# Reading replacements in a minibinder for FliJ

The binder covers a mostly helical surface of the flagellar protein FliJ from Sanguibacter, where exposed hydrophobic side chains lie among charged and polar ones. Every structure and binding outcome here is a computed prediction, not a measurement.

Target sequence: MSRQFRLASLLRVRKVQEDEAASQLASANREVSEARERTARASARLAGSTLDGSVPVGVWHAITASRAAMRRELEDAQSLVSARCAARDEAERVWLEARGRVRTFERLEEQHDAQVAADELAEEQKSLDEVAGRRPATYEQEEQG

Starting design: MEFSDRTRRLLKAILDAGVEEGEGEPSDERARELAERAWDAVKRDDYDEFQELKGEFLAEMDDPEVRDILEEDISVVIRRNQR

Folding the sequences together gives this model.
Amino acid sequence: MSRQFRLASLLRVRKVQEDEAASQLASANREVSEARERTARASARLAGSTLDGSVPVGVWHAITASRAAMRRELEDAQSLVSARCAARDEAERVWLEARGRVRTFERLEEQHDAQVAADELAEEQKSLDEVAGRRPATYEQEEQG
Amino acid sequence: MEFSDRTRRLLKAILDAGVEEGEGEPSDERARELAERAWDAVKRDDYDEFQELKGEFLAEMDDPEVRDILEEDISVVIRRNQR
């Protein structure tokens, strides 16, 4: 019980894995946010594209072609959001697994540290009793009851 | 298979942890040698050689619990290897 925590080096490895998974999840979250912003911009662009019925027919055709291109961009942006969300969900699953593996070892380490501290206190109390010359009480009295 | 930089760092850390856990055992010198050869295989992206040396390295661990933990951690890292 007074030994160093035996699996400490393996806990460090698991902490590295958790940290890297957290970094990947953070990156995946940023990519979702960026894809959603692209979708919002594409949606606003299409919504702001209006046709005035008094324009020459050549202008009308150009606006219509422009709106078709905007619709394709919106569809591409929406597709990207779906892909980024799937990647983010996978990164979260990986992180949760890594965190669980770390938590298991952290609890074992805390139990070990608590046991070492308890052992040290017990040894100190024993030593203090020996130095003080204390003996089991020889006049301890209890009522018959 | 190519080992990503992340995979290489993690495999090195696991091999070093295994060597540290085996210190003082009768086979600690052979375990250290196997870990060095396994790391060399990782540096060469030689997956098949790494797998063989990993098996030999784990066999030198006297404590089956340590062996199982090391094998699990290596497996997790390999499974998540990225391009």

The 83-residue binder meets this surface through helices 1 and 4. Target residues are always labelled as such; all others belong to the binder. Each mutant is built from, and compared with, the best design so far.

## Mutant 1

Problem: Is Gly22→Ser, in helix 1, predicted to impair binding?

Solution: No, predicted binding improves, and serine is kept. Neither residue touches the target steadily, but Glu20 now reaches target Ser9, and Glu21 and Val66 reach target Leu10, while Arg6 loses its salt bridge to target Glu20. Serine may steady the helix better than flexible glycine.

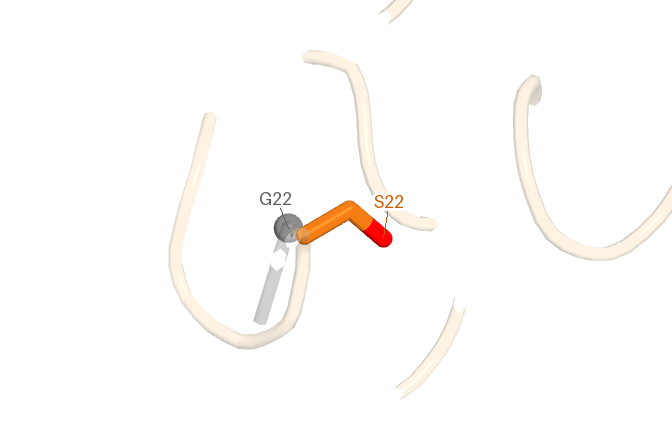
Gly22→Ser, with no target residue near enough to draw; close-ups show old side chains gray, new ones orange and target residues blue. In every panel, a dashed line is a polar contact in that particular model; the description keeps to bonds found in a majority of the models.

## Mutant 2

Problem: What is the expected outcome of Ala17→Val, in helix 1?

Solution: Probably diminished binding, so alanine stays. Alanine rests against target Ser9, whereas valine meets target Leu10. Glu20 and Glu21 also lose their hold on target Ser9, which may outweigh the new contacts elsewhere.

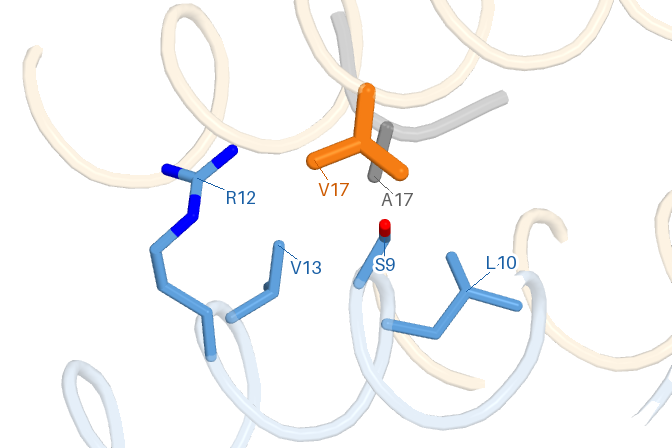
Ala17→Val beside target Ser9, Leu10 and Val13.

## Mutant 3

Problem: With Ile14→Tyr and Glu21→Gln in helix 1, would you predict a stronger or weaker binder?

Solution: Stronger in the model, and both are carried forward. Isoleucine only grazes the target, but tyrosine lies against target Leu10, Val13 and Gln17, hydrogen-bonding to the last. Gln21 retains glutamate's hydrogen bond to target Ser9 and adds one to the backbone of target Arg6, using an amide that can donate as well as accept. Either replacement could supply the gain.

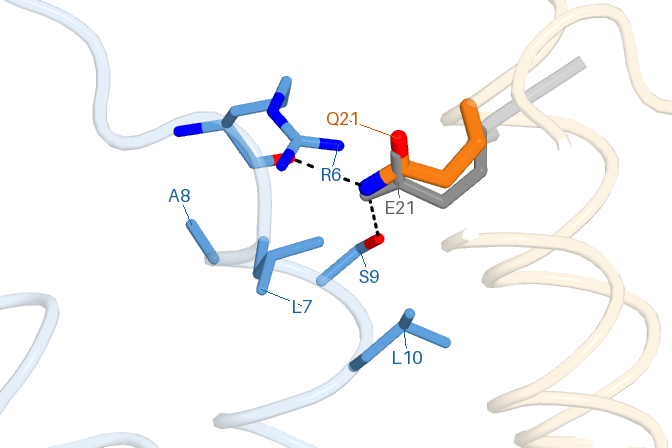
Glu21→Gln near target Arg6, Ser9 and Leu10.

## Mutant 4

Problem: Do Tyr14→Phe and Glu20→His bring about stronger predicted binding than the best design so far?

Solution: No, predicted binding weakens sharply, and both are dropped. The complex cannot be modelled reliably. Phenylalanine lacks the hydroxyl for bonding to target Gln17, and histidine lacks the negative charge that pairs Glu20 with target Arg12. This mutant cannot separate their effects.

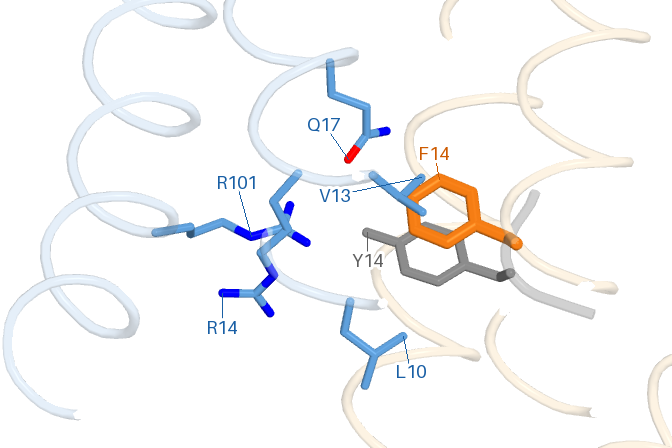
Tyr14→Phe among target Leu10, Val13 and Gln17.

## Mutant 5

Problem: Are Ala17→Ile and Leu70→Ile, in helices 1 and 4, predicted to impair binding?

Solution: No, modelled binding is about the same, and neither is adopted. Ile17 touches target Ser9 and Leu10, without alanine's backbone hydrogen bond to the serine. Ile70 meets target Leu10 as leucine does. Size alone therefore seems not to explain valine's result at position 17.

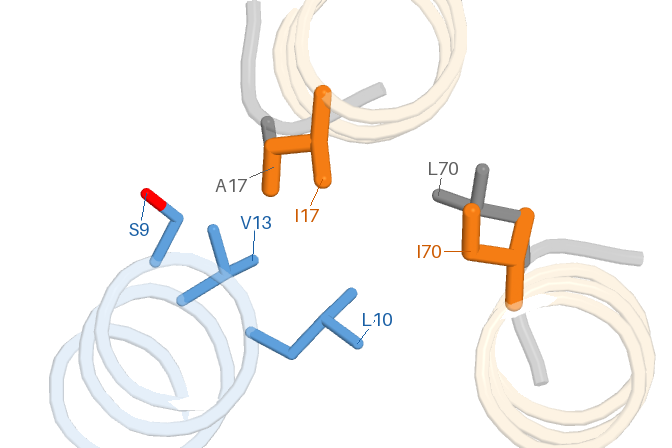
Ala17→Ile and Leu70→Ile around target Ser9, Leu10 and Val13.

## Mutant 6

Problem: What is the expected outcome of Glu20→Gln with the loop replacement Asp63→Leu?

Solution: Probably greatly diminished binding, so both are discarded. Glu20 pairs with target Arg12 and Asp63 with target Arg6, but their neutral replacements only brush these arginines. Glu65 also loses its bridge to target Arg6. Lost charge pairing is a likely cause, though neither replacement is isolated.

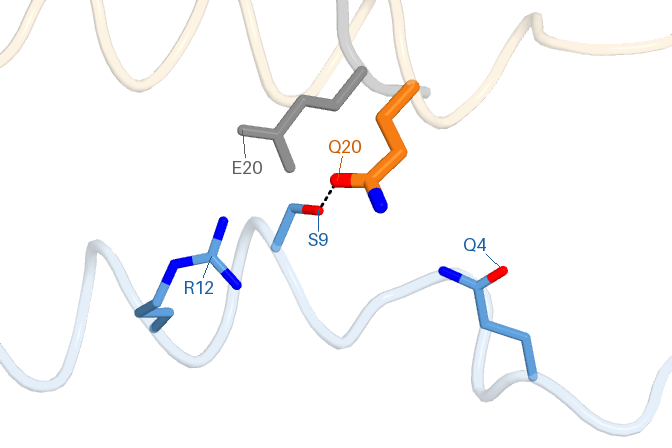
Glu20→Gln near target Ser9 and Arg12.

## Mutant 7

Problem: With Tyr14→Gln, would you predict a stronger or weaker binder?

Solution: Neither; predicted binding is comparable, and tyrosine stays. Glutamine keeps contact with target Val13 but gives up target Leu10 and Gln17. The ring and its hydrogen bond appear dispensable here, which casts suspicion on Glu20→His in mutant 4.

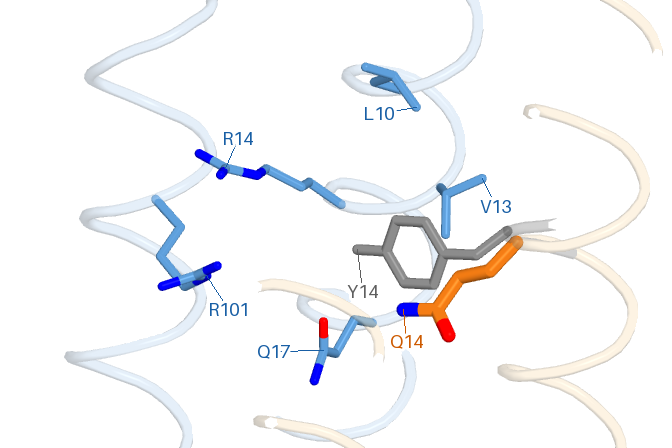
Tyr14→Gln among target Leu10, Val13 and Gln17.

## Mutant 8

Problem: Does Arg80→Lys, in helix 4, bring about stronger predicted binding?

Solution: No, it roughly matches the best design so far, which is retained. Lysine preserves the salt bridge to target Glu97, suggesting that either positive side chain serves. Glu72 loses its bridge to target Arg101 at no apparent cost.

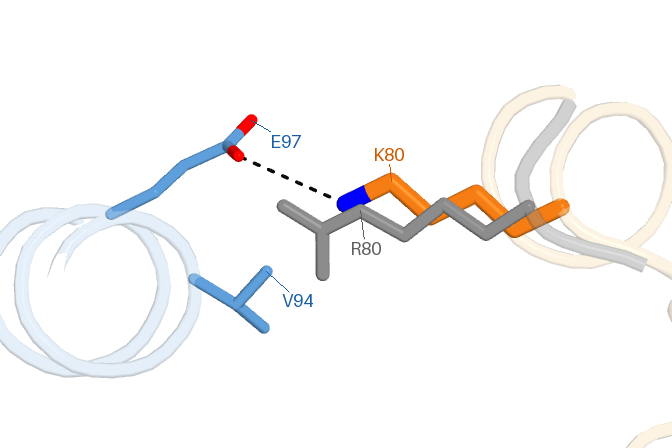
Arg80→Lys beside target Val94 and Glu97.

## Mutant 9

Problem: Are Asp73→Glu and Arg80→Lys, both in helix 4, predicted to impair binding?

Solution: Yes, predicted binding is severely impaired, and the pair is rejected. No dependable binding arrangement emerges. Since Lys80 alone is tolerated, the evidence points to Glu73. Aspartate bridges target Arg14 and Arg101, and glutamate's extra methylene may carry the same charge out of position.

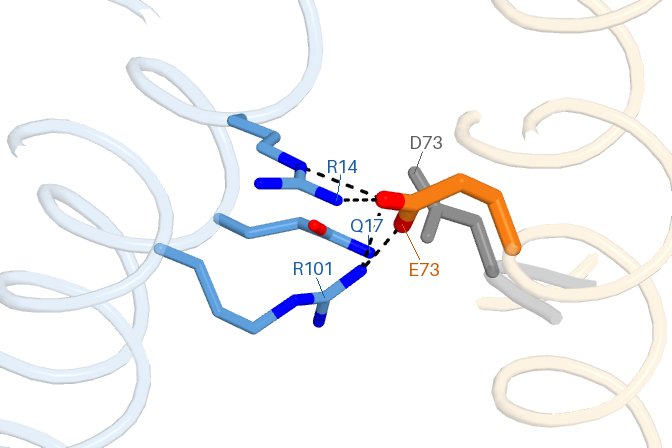
Asp73→Glu near target Arg14 and Arg101.

## Mutant 10

Problem: What is the expected outcome of Tyr14→Ala with Glu72→Arg?

Solution: Probably much weaker binding, so neither is kept. Alanine gives up tyrosine's broad contact and scarcely reaches target Val13. Arg72 trades a salt bridge with target Arg101 for a position near the like-charged target Arg14. Lost packing, repulsion or both could be responsible.

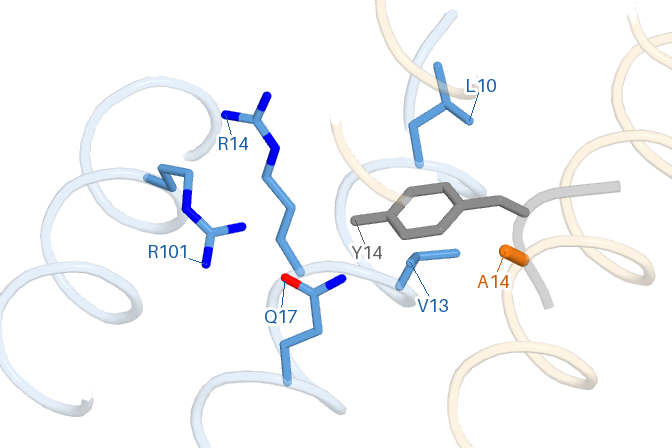
Tyr14→Ala among target Leu10, Val13 and Gln17.

## Mutant 11

Problem: With Arg6→Glu and Val66→Phe, would you predict a stronger or weaker binder?

Solution: Neither; computed binding is much as before, and both are set aside. Glu6 hydrogen-bonds to target Gln24 but faces the like charge of target Glu20, arginine's salt-bridge partner. Phe66 settles against target Leu10, which valine only skims, while Gln21 loses its hydrogen bonds. Gains and losses may cancel.

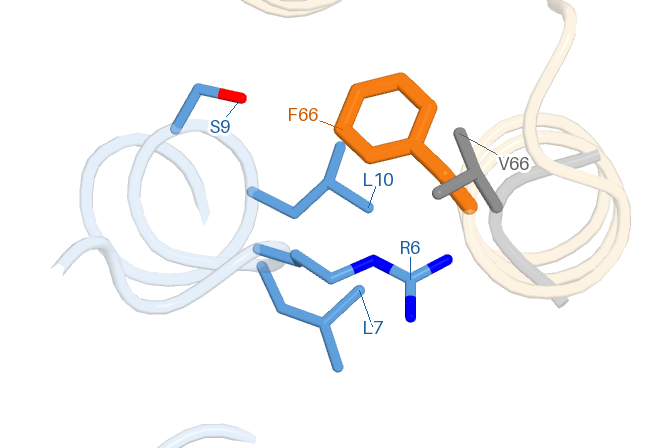
Val66→Phe near target Arg6, Leu7 and Leu10.

## Mutant 12

Problem: Do Asp73→Leu and Arg80→His bring about stronger predicted binding?

Solution: No, predicted binding weakens greatly, and both are dropped. The binder's placement becomes uncertain. Leucine cannot balance target Arg14 and Arg101, and mostly neutral histidine is a poor partner for target Glu97. Either loss might be decisive.

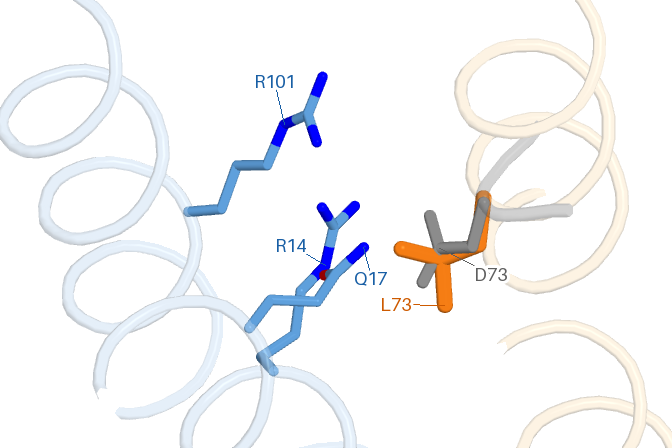
Asp73→Leu near target Arg14 and Arg101.

## Mutant 13

Problem: Are Ala17→Tyr and Gln21→Ile predicted to impair binding?

Solution: Yes, heavily: the model gives no trustworthy complex, and neither is kept. Both original residues sit against target Ser9. Tyrosine may be too large there, and isoleucine's side chain cannot replace glutamine's hydrogen bonds to target Ser9 and the target Arg6 backbone.

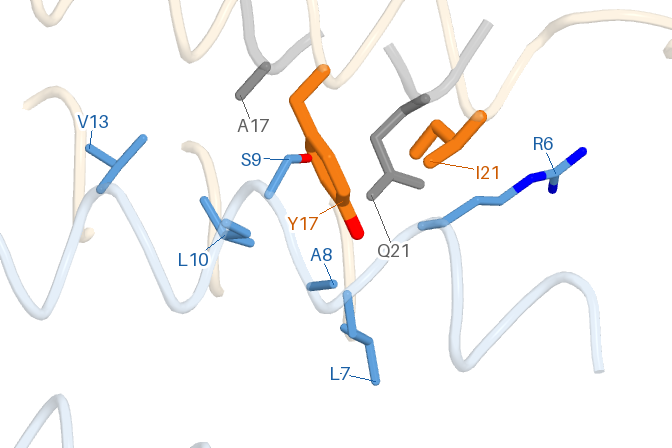
Ala17→Tyr and Gln21→Ile around target Arg6, Ser9 and Leu10.

## Mutant 14

Problem: What is the expected outcome of Leu10→Glu and Glu20→Asp, in helix 1?

Solution: Probably diminished binding, so the pair is discarded. Glu10 still touches target Gln17 but puts negative charge near target Glu20. The shorter Asp20 hydrogen-bonds to target Ser9 without bridging to target Arg12. Glu72 and Arg80 lose salt bridges too, so poorer charge matching is a plausible explanation.

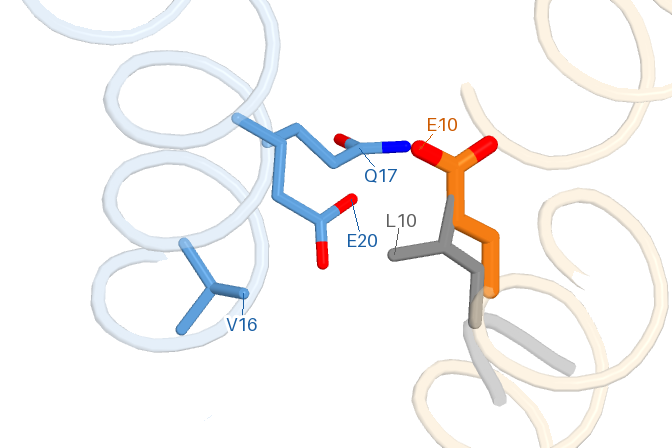
Leu10→Glu near target Val16, Gln17 and Glu20.

## Mutant 15

Problem: With Leu10→Phe and Ala13→Leu, would you predict a stronger or weaker binder?

Solution: Stronger in the model, and both join the best design so far. Phe10 extends leucine's contact with target Gln17 to target Val16 and Glu20. Leu13 covers target Val13 and Val16, where alanine reaches only the first. Together they probably bury more hydrophobic surface. Tyr14 also gains a hydrogen bond to target Arg101 as Glu72 loses its bridge there.

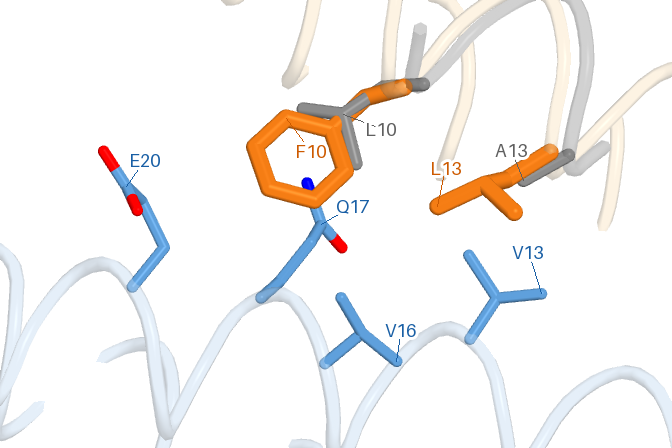
Leu10→Phe and Ala13→Leu against target Val13, Val16, Gln17 and Glu20.

## Mutant 16

Problem: Do Asp73→Lys and the terminal replacement Arg83→His bring about stronger predicted binding?

Solution: No, predicted binding is far weaker, and both are rejected. No convincing complex forms in the model. Arg83 hardly touches target Glu90, so the likelier cause is Lys73, which would put positive charge beside target Arg14 and Arg101.

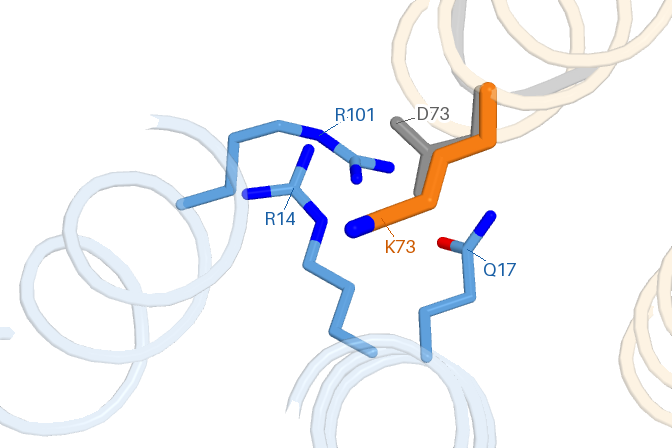
Asp73→Lys, laid onto the earlier design's pose, near target Arg14 and Arg101.

## Mutant 17

Problem: Is Glu72→Gln, in helix 4, predicted to impair binding?

Solution: No, predicted binding is left intact, and glutamate stays. Both side chains only graze target Arg14. With its earlier salt bridge already gone, this negative charge seems to contribute little.

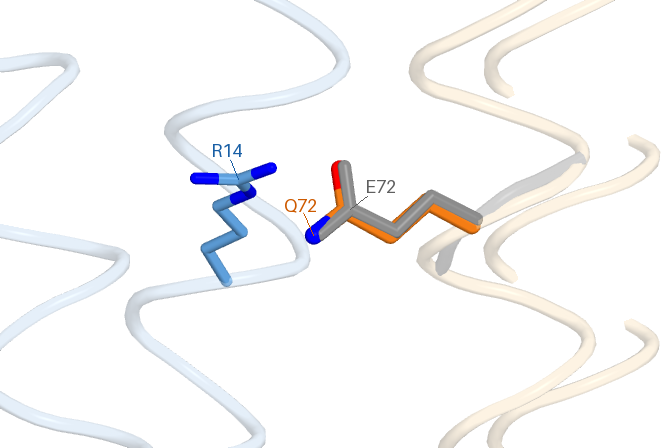
Glu72→Gln beside target Arg14.

## Mutant 18

Problem: What is the expected outcome of Arg9→Ile, in helix 1?

Solution: Probably unchanged binding, so arginine remains. Isoleucine gives up the salt bridge to target Glu20 and makes no lasting contact, while Glu72 takes over from Tyr14 at target Arg101. The lost bridge appears optional.

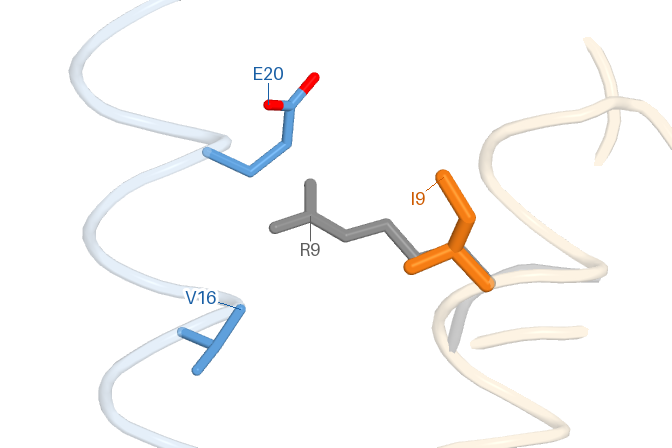
Arg9→Ile near target Val16 and Glu20.

## Mutant 19

Problem: With Ala17→Asp and Ile69→Leu, would you predict a stronger or weaker binder?

Solution: Much weaker in the model, with no reliable placement, so neither is adopted. Aspartate may bury a charge where alanine meets target Ser9. Leucine branches differently from isoleucine and may fit less well against target Leu7, Leu10 and Phe105. Their effects are not separated.

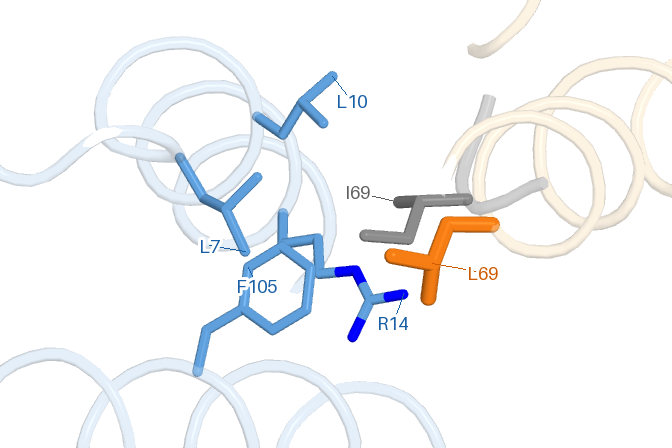
Ile69→Leu, laid onto the earlier design's pose, near target Leu7, Leu10 and Phe105.

## The final design

Mutant 15 is best overall, carrying Leu10→Phe, Ala13→Leu, Ile14→Tyr, Glu21→Gln and Gly22→Ser. Its predicted binding is far better than the starting design's, and its interface is modelled with confidence.

Final sequence: MEFSDRTRRFLKLYLDAGVEQSEGEPSDERARELAERAWDAVKRDDYDEFQELKGEFLAEMDDPEVRDILEEDISVVIRRNQR

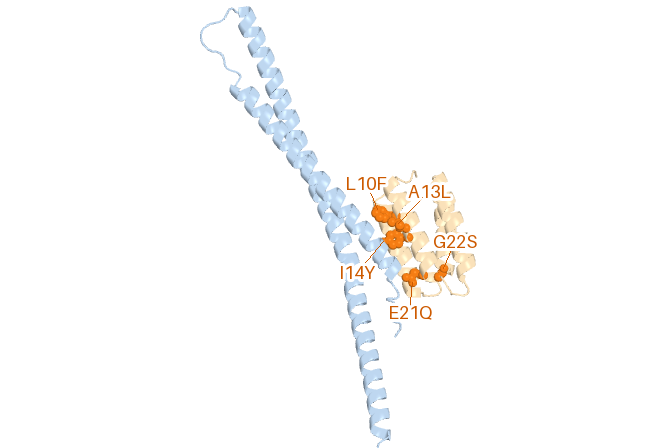
The final complex, with the target pale blue, the binder pale orange and side chains that differ from the start as orange spheres.

## What this target wants

The predictions favor broad hydrophobic coverage: Phe10, Leu13 and Tyr14 over target Val13, Val16 and Gln17, and Ile69 and Leu70 against target Leu10. Glutamine can stand in at position 14. Beside target Ser9, they favor alanine at 17 and a hydrogen-bonding glutamine at 21, with serine rather than glycine at 22.

They also favor matched charges. Asp73 between target Arg14 and Arg101 has the strongest support, with length apparently mattering as well as charge. Glu20 pairs with target Arg12, Asp63 and Glu65 with target Arg6, and arginine or lysine at 80 with target Glu97. The charges at 9 and 72 can each be removed with little predicted effect.

The predictions argue against replacing Asp73 or Glu20, against valine, tyrosine or aspartate at 17, and against an acid at 10 or arginine at 72. Apart from valine at 17, these warnings come from paired replacements, so the individual effects remain inferences.